# Substitutions in a minibinder against a DUF982 protein

The starting design was a 63-residue helical minibinder that laid its first and third helices against a DUF982 domain-containing protein from the Rhizobium/Agrobacterium group.

Target sequence: MERDNLHIFNPVIVSLGDAHADLTISSVEEAAEELLTEWPIDDSDRYYEAVKACLDCITSDADPDFARTAFVQAAEEAGMSIKGIISDIGSFQAV

Starting design: MRKRILEKYAKYAKEIAKDPEVAKWAEERAEEILNSDEYSPYEKVILIAMVYALARQLSRKKQ

This is the structural model for those sequences.
């Protein structure tokens, strides 16, 4: 079964550095995956704040945009470049 | 990836095992998630790994 209840937010494009392809993150679940797999700074206040925001969004009615903001802060702390935030309200719906 | 999330979970679980109170907290939160009808299997994997990440934070604050 496909994932039916992704917690979508306006996409954020992050650079992992060098000439690597940019990542487009468009859901709380995708942000959580990045925090849990290859995150370079995984023991800081910003990291834990981002993890908690994602957890809260999935388990409650918290606004996905709050998790997006926390993820961006953790990414900036980790030295990632934020290339843009795609604002296309008509393409995605929060659940 | 799912495999890499499970590897991170295993790392966190090993680290917090040294603190039985935190390990018990994490196990109880994980059991609540596993028994819930609200989440897909994929969501459960992510949620439990996040619980253990936060448990790691708790364990480190006690040291």
């Amino acid at each position: 079964m496909e994932r039916d209840n992704l917690h979508i937010f306006n996409p954020v494009i992050v650079s992992l550095g060098d000439a690597h392809a940019d990542l487009t993150i468009s859901s709380v679940e995708e942000a959580a995956e990045e925090l849990l797999t290859e995150w370079p700074i995984d023991d800081s206040d910003r990291y834990y704040e981002a993890v908690k925001a994602c957890l809260d969004c999935i388990t409650s009615d918290a606004d996905p945009d709050f998790a997006r903001t926390a993820f961006v802060q953790a990414a900036e702390e980790a030295g990632m470049s934020i290339k843009g935030i795609i604002s296309d309200i008509g393409s995605f719906q929060a659940v | 990836m799912r495999k890499r999330i499970l590897e991170k979970y295993a790392k966190y679980a090993k680290e917090i095992a040294k603190d039985p109170e935190v390990a018990k907290w994490a196990e109880e939160r994980a059991e609540e998630i596993l028994n819930s009808d609200e989440y897909s299997p994929y969501e459960k994997v992510i949620l439990i790994a996040m619980v253990y990440a936060l448990a790691r934070q708790l364990s480190r604050k006690k040291q």

On binder helix 3, Leu47, Met50 and Leu54 covered a hydrophobic patch including target Leu36, Val51, Leu55 and Ile58. Acidic target residues flanked it: Glu29 and Glu33 at one end, Asp42 and Asp43 at the other. All structures and outcomes here were computed, and none was confirmed by experiment.

## Isoleucine 46 to valine

Binder Ile46, on helix 3, rested against target Glu29. Shortening it did essentially nothing to predicted binding. Valine only grazed target Ala32 and Leu36, suggesting that the extra methyl group had contributed little. The start remained the working design.

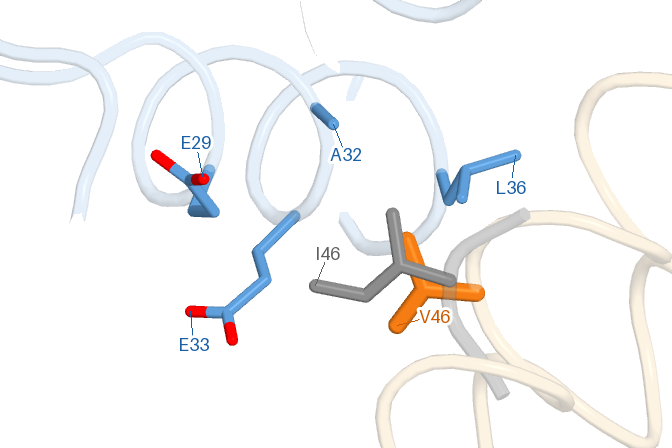
Isoleucine 46 (gray) to valine (orange), with target Glu29, Ala32 and Leu36 (blue). Only one of the repeated predictions is pictured each time, with dashes for its possible hydrogen bonds; a bond that most other predictions lack is treated as absent in the text.

## Lysine 11 to serine, tyrosine 39 to threonine, alanine 53 to glutamate

Binder Lys11 paired with target Asp42, loop residue Tyr39 touched target Ile58, and Ala53 brushed target Tyr48 and Val51. In predicted binding, this variant was a step backward. Serine and threonine held no contacts, while glutamate met target Leu36, Tyr47 and Val51. Either the lost contacts or a charge in nonpolar surroundings could have been responsible.

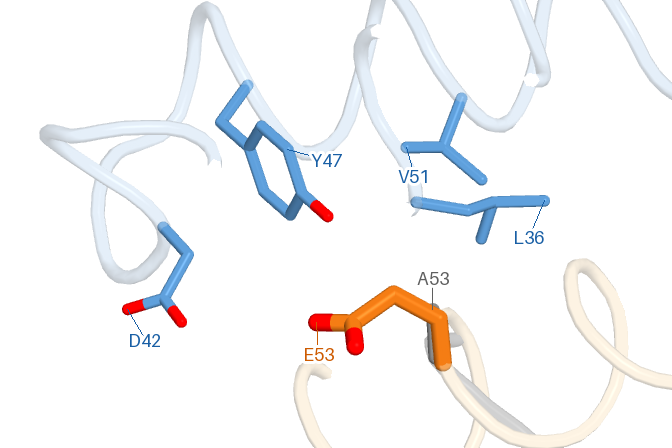
Alanine 53 to glutamate, with target Leu36, Tyr47 and Val51.

## Leucine 54 to alanine

Binder Leu54 lay against target Val51 and Lys52. The substitution made the design a weaker predicted binder. Alanine touched target Tyr48 instead, and its lone methyl probably covered too little of the patch.

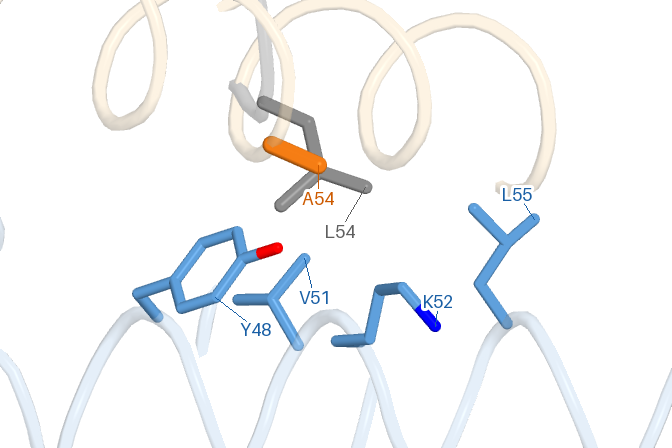
Leucine 54 to alanine, with target Tyr48, Val51 and Lys52.

## Glutamate 43 to glutamine, methionine 50 to leucine, lysine 62 to arginine

On binder helix 3, Glu43 faced the like charge of target Glu29, Met50 filled the patch's center, and Lys62 had no partner. Following these substitutions, the target was expected to be bound better, and this became the working design.

Gln43 hydrogen-bonded to target Glu29 and the backbone of target Asn5. Leu50 kept methionine's partners, and Arg62 stayed free. Replacing repulsion with hydrogen bonds was a plausible benefit, though this variant could not separate the three changes.

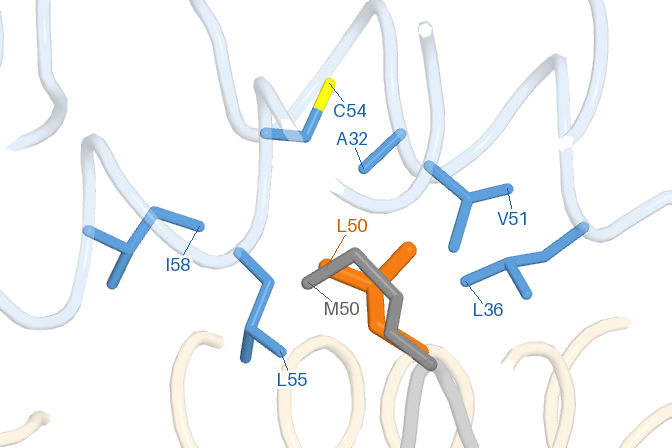
Methionine 50 to leucine, with target Ala32, Leu36, Val51, Cys54 and Leu55.

## Tyrosine 42 to glutamine, isoleucine 46 to asparagine, arginine 56 to tryptophan

Binder Tyr42 and Ile46 both contacted target Glu33, while Arg56 bonded to target Asp42 and Tyr48. The variant reduced predicted binding relative to the working design. None of the new residues held a contact, and the binder shifted, perhaps because helix 3 had lost attachments at both ends.

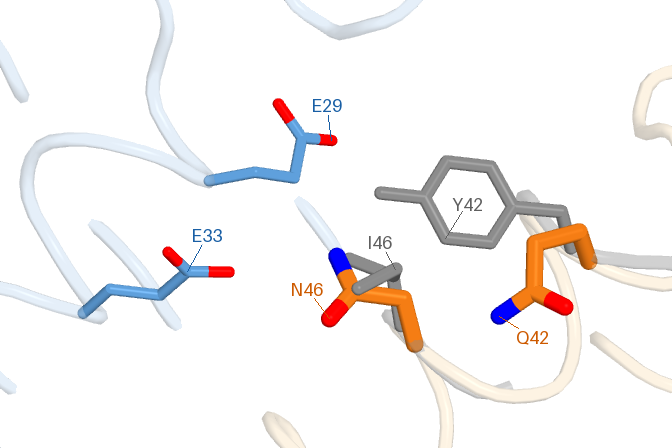
Tyrosine 42 to glutamine and isoleucine 46 to asparagine, with target Glu29 and Glu33 and the old binder overlaid on the new pose.

## Lysine 11 to asparagine, glutamine 43 to lysine, leucine 50 to valine

Binder Lys11 now only skimmed target Asp42, Gln43 bridged target Asn5 and Glu29, and Leu50 occupied the patch. For modelled binding, the combination was a setback. Asn11 made no contact, and Lys43 formed a salt bridge with target Glu29. Val50 fell short of target Ala32 and Cys54, which may have outweighed that attraction.

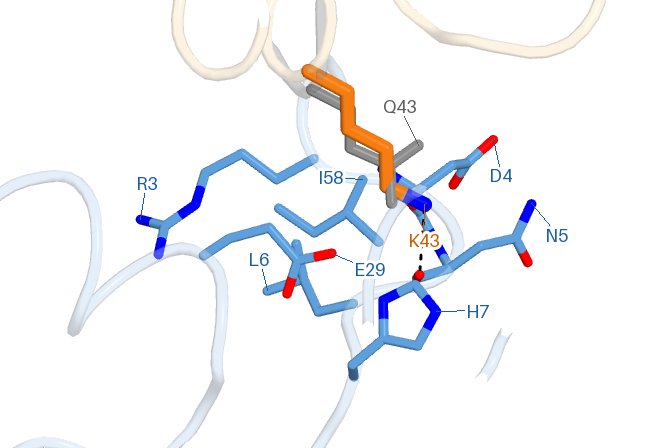
Glutamine 43 to lysine, with target Asn5 and Glu29.

## Tyrosine 42 to arginine

Binder Tyr42 leaned on target Leu6 and Glu29 and hydrogen-bonded to target Glu33. With arginine, the design was predicted to bind about the same, so tyrosine stayed. A salt bridge to target Glu33 apparently compensated for the ring's lost contacts.

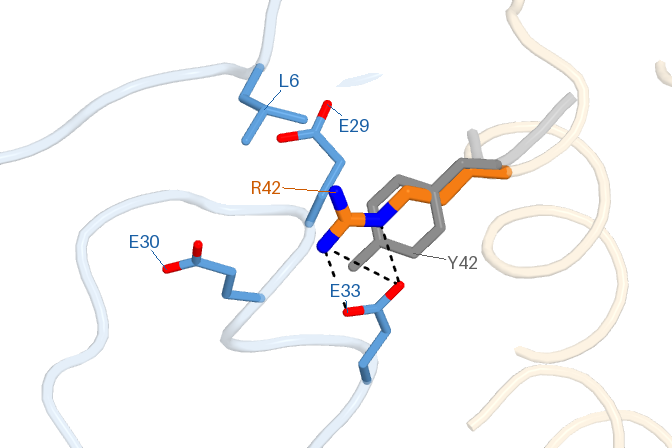
Tyrosine 42 to arginine, with target Leu6, Glu29 and Glu33.

## Glutamate 38 to phenylalanine, glutamine 43 to serine, isoleucine 46 to glutamine

Binder loop residue Glu38 grazed target Met1, Gln43 bonded to target Asn5 and Glu29, and Ile46 touched target Glu33. After these changes, the target was expected to be bound less well. Gln46 hydrogen-bonded to target Glu33 and the backbone of target Glu29, but Phe38 and Ser43 found no partners. Serine was probably too short to replace glutamine.

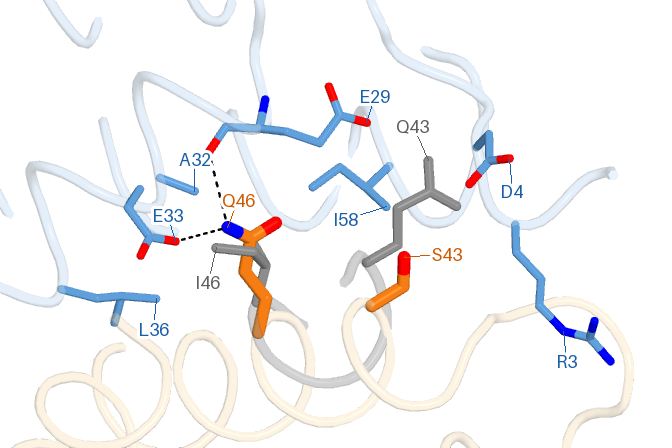
Isoleucine 46 to glutamine and glutamine 43 to serine, with target Glu29, Ala32 and Glu33.

## Glutamate 38 to methionine, isoleucine 46 to tryptophan, leucine 50 to methionine

Binder Glu38 sat near target Met1, Ile46 against target Glu33, and Leu50 in the patch. Together, the substitutions lowered predicted binding. Met38 was unengaged, Trp46 reached target Glu29, Ala32 and Ile58, and Met50 missed target Cys54. The bulky indole may have disturbed neighboring packing, since binder Tyr39 and Tyr42 also lost contacts.

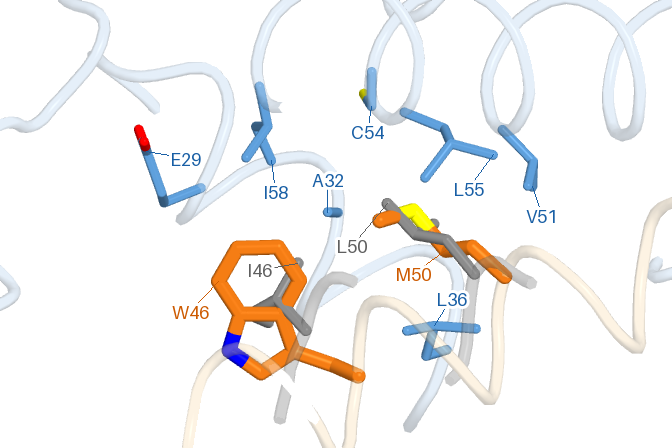
Leucine 50 to methionine and isoleucine 46 to tryptophan, with target Ala32, Cys54 and Ile58.

## Isoleucine 16 to valine, glutamate 38 to lysine, glutamine 57 to arginine

Binder Ile16 had no target contact, Glu38 scarcely reached target Met1, and Gln57 rested on target Tyr48. In predicted binding, this was an improvement, and all three were carried forward.

Val16 remained unengaged, Lys38 hydrogen-bonded to the backbone of target Thr59, and Arg57 added a salt bridge to target Asp45 while still touching target Tyr48. Positive charge likely suited this acidic surface, although no substitution was tested alone.

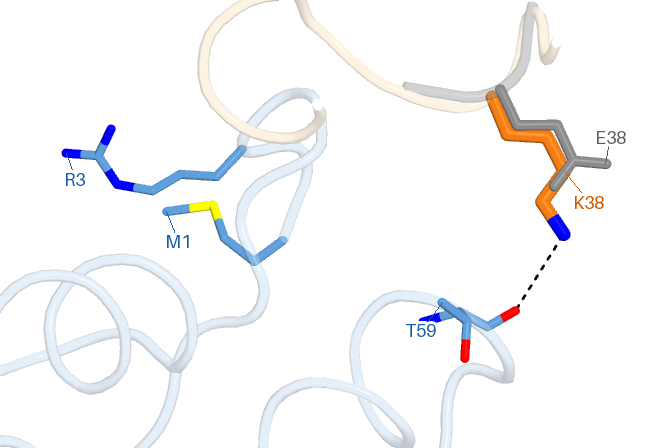
Glutamate 38 to lysine, with target Met1 and Thr59.

## Tyrosine 12 to leucine

Binder Tyr12, on helix 1, hydrogen-bonded to target Tyr47. Leucine made the design a better predicted binder and was kept. It had no lasting target contact, and binder Ala53 lost touch with target Val51, so the contacts did not explain the gain.

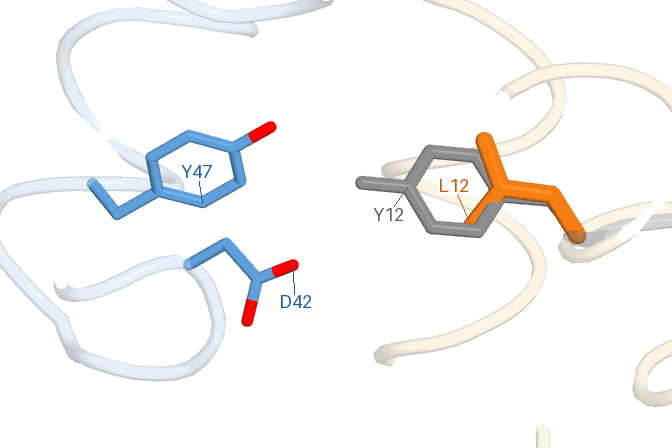
Tyrosine 12 to leucine, with target Asp42 and Tyr47.

## Arginine 60 to phenylalanine

Binder Arg60, late in helix 3, formed a salt bridge with target Asp43. Following the substitution, the target was predicted to be held more weakly. Phenylalanine made no replacement contact, pointing to the missing charge pair as the likely cause.

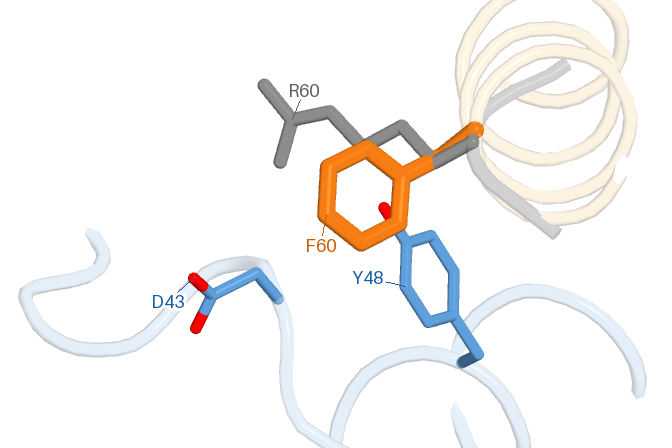
Arginine 60 to phenylalanine, with target Asp43 and Tyr48.

## Isoleucine 5 to histidine, lysine 8 to tryptophan, arginine 57 to leucine

Binder Ile5 touched target Glu33, while Lys8 and Arg57 paired with target Asp42 and Asp45, respectively. This variant reduced predicted binding sharply. His5 disengaged, Trp8 retained only packing against target Leu36, and Leu57 lay against target Asp43, Tyr47 and Tyr48. Nonpolar contacts were probably poor replacements for salt bridges along this acidic edge.

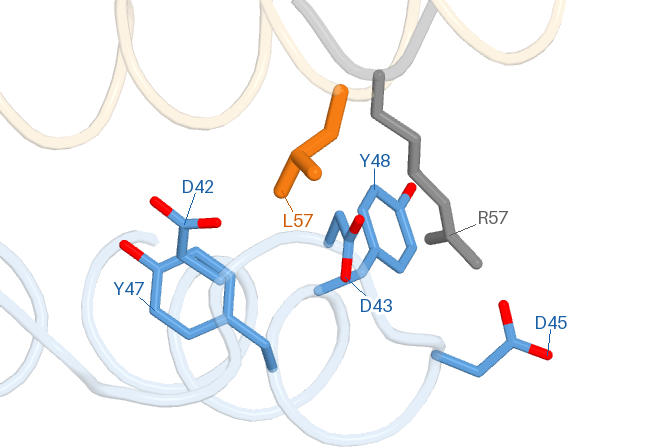
Arginine 57 to leucine, with target Asp43, Asp45, Tyr47 and Tyr48.

## Glutamine 43 to alanine, leucine 47 to valine, arginine 56 to lysine

Binder Gln43 bonded to target Asn5 and Glu29, Leu47 covered target Leu55, Ile58 and Thr59, and Arg56 held target Asp42 and Tyr48. In computed binding, the variant lost ground. Val47 no longer reached target Leu55, and Ala43 and Lys56 made no stable contacts. Lysine kept the charge but perhaps lacked arginine's reach and hydrogen-bonding geometry.

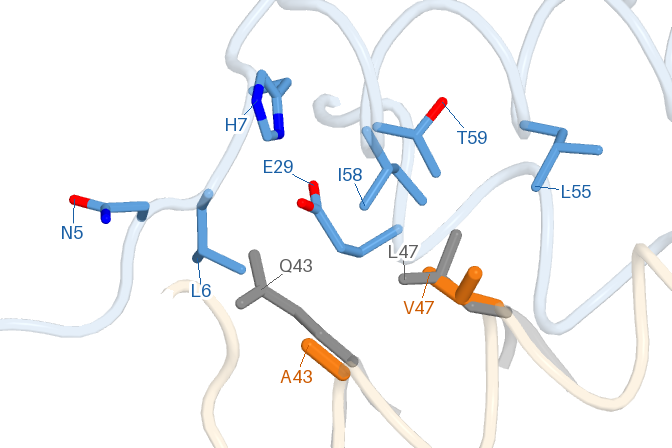
Leucine 47 to valine and glutamine 43 to alanine, with target Asn5, Glu29 and Leu55.

## Tyrosine 42 to arginine, leucine 47 to alanine, serine 59 to valine

Binder Tyr42 contacted target Leu6, Glu29 and Glu33, Leu47 covered the patch's edge, and Ser59 was free. These changes left the design binding about as well in the prediction, and were not kept. Arg42 again paired with target Glu33, Ala47 only brushed leucine's former partners, and Val59 stayed free. This tolerance suggested that the preceding loss owed more to positions 43 and 56 than to 47.

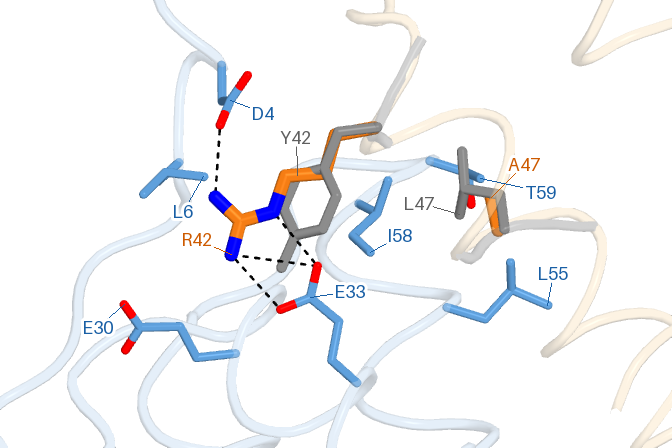
Tyrosine 42 to arginine and leucine 47 to alanine, with target Glu33, Leu55 and Ile58.

## Glutamine 43 to glutamate

Binder Gln43 still linked target Asn5 and Glu29. After this reversion, the target was expected to be bound worse than by the working design. Glutamate lost the hydrogen bonds and put negative charge back beside target Glu29. As a lone substitution, it supported a role for glutamine in the earlier gain.

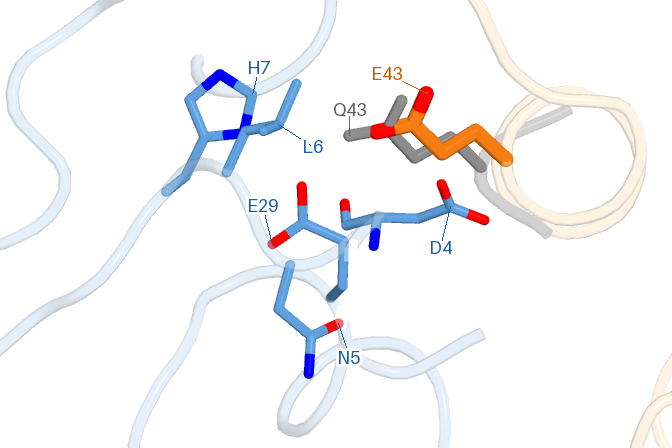
Glutamine 43 to glutamate, with target Asn5 and Glu29.

## The final design and what this target wants

The best design came from the tyrosine 12 to leucine variant and was predicted to bind far better than the start. Its new residues were Leu12, Val16, Lys38, Gln43, Leu50, Arg57 and Arg62.

Final sequence: MRKRILEKYAKLAKEVAKDPEVAKWAEERAEEILNSDKYSPYQKVILIALVYALARRLSRKRQ

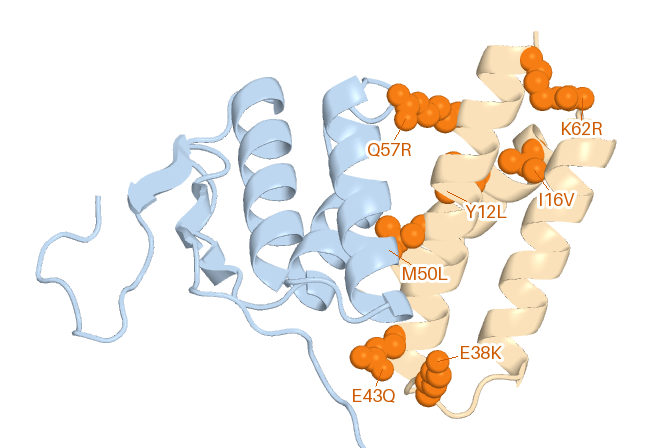
The final complex, with the target pale blue, the binder pale orange and substituted side chains as orange spheres.

The predictions favored a hydrophobic center with polar attachments on either side. Leucines at binder positions 50 and 54 covered the patch, while a neutral amide at 43 suited target Asn5 and Glu29. Binder Lys8, Arg56, Arg57 and Arg60 supplied long, positive side chains for target Asp42, Asp43 and Asp45, though only Arg60 was tested alone. Binder position 12 preferred leucine to tyrosine for unclear reasons, 42 accepted tyrosine or arginine, and 46 accepted isoleucine or valine.

The predictions argued against an acid at binder position 43, alanine at 54, and hydrophobic replacements for the basic residues. Polar or bulky residues at 46 also looked unfavorable, but that evidence came only from combined substitutions.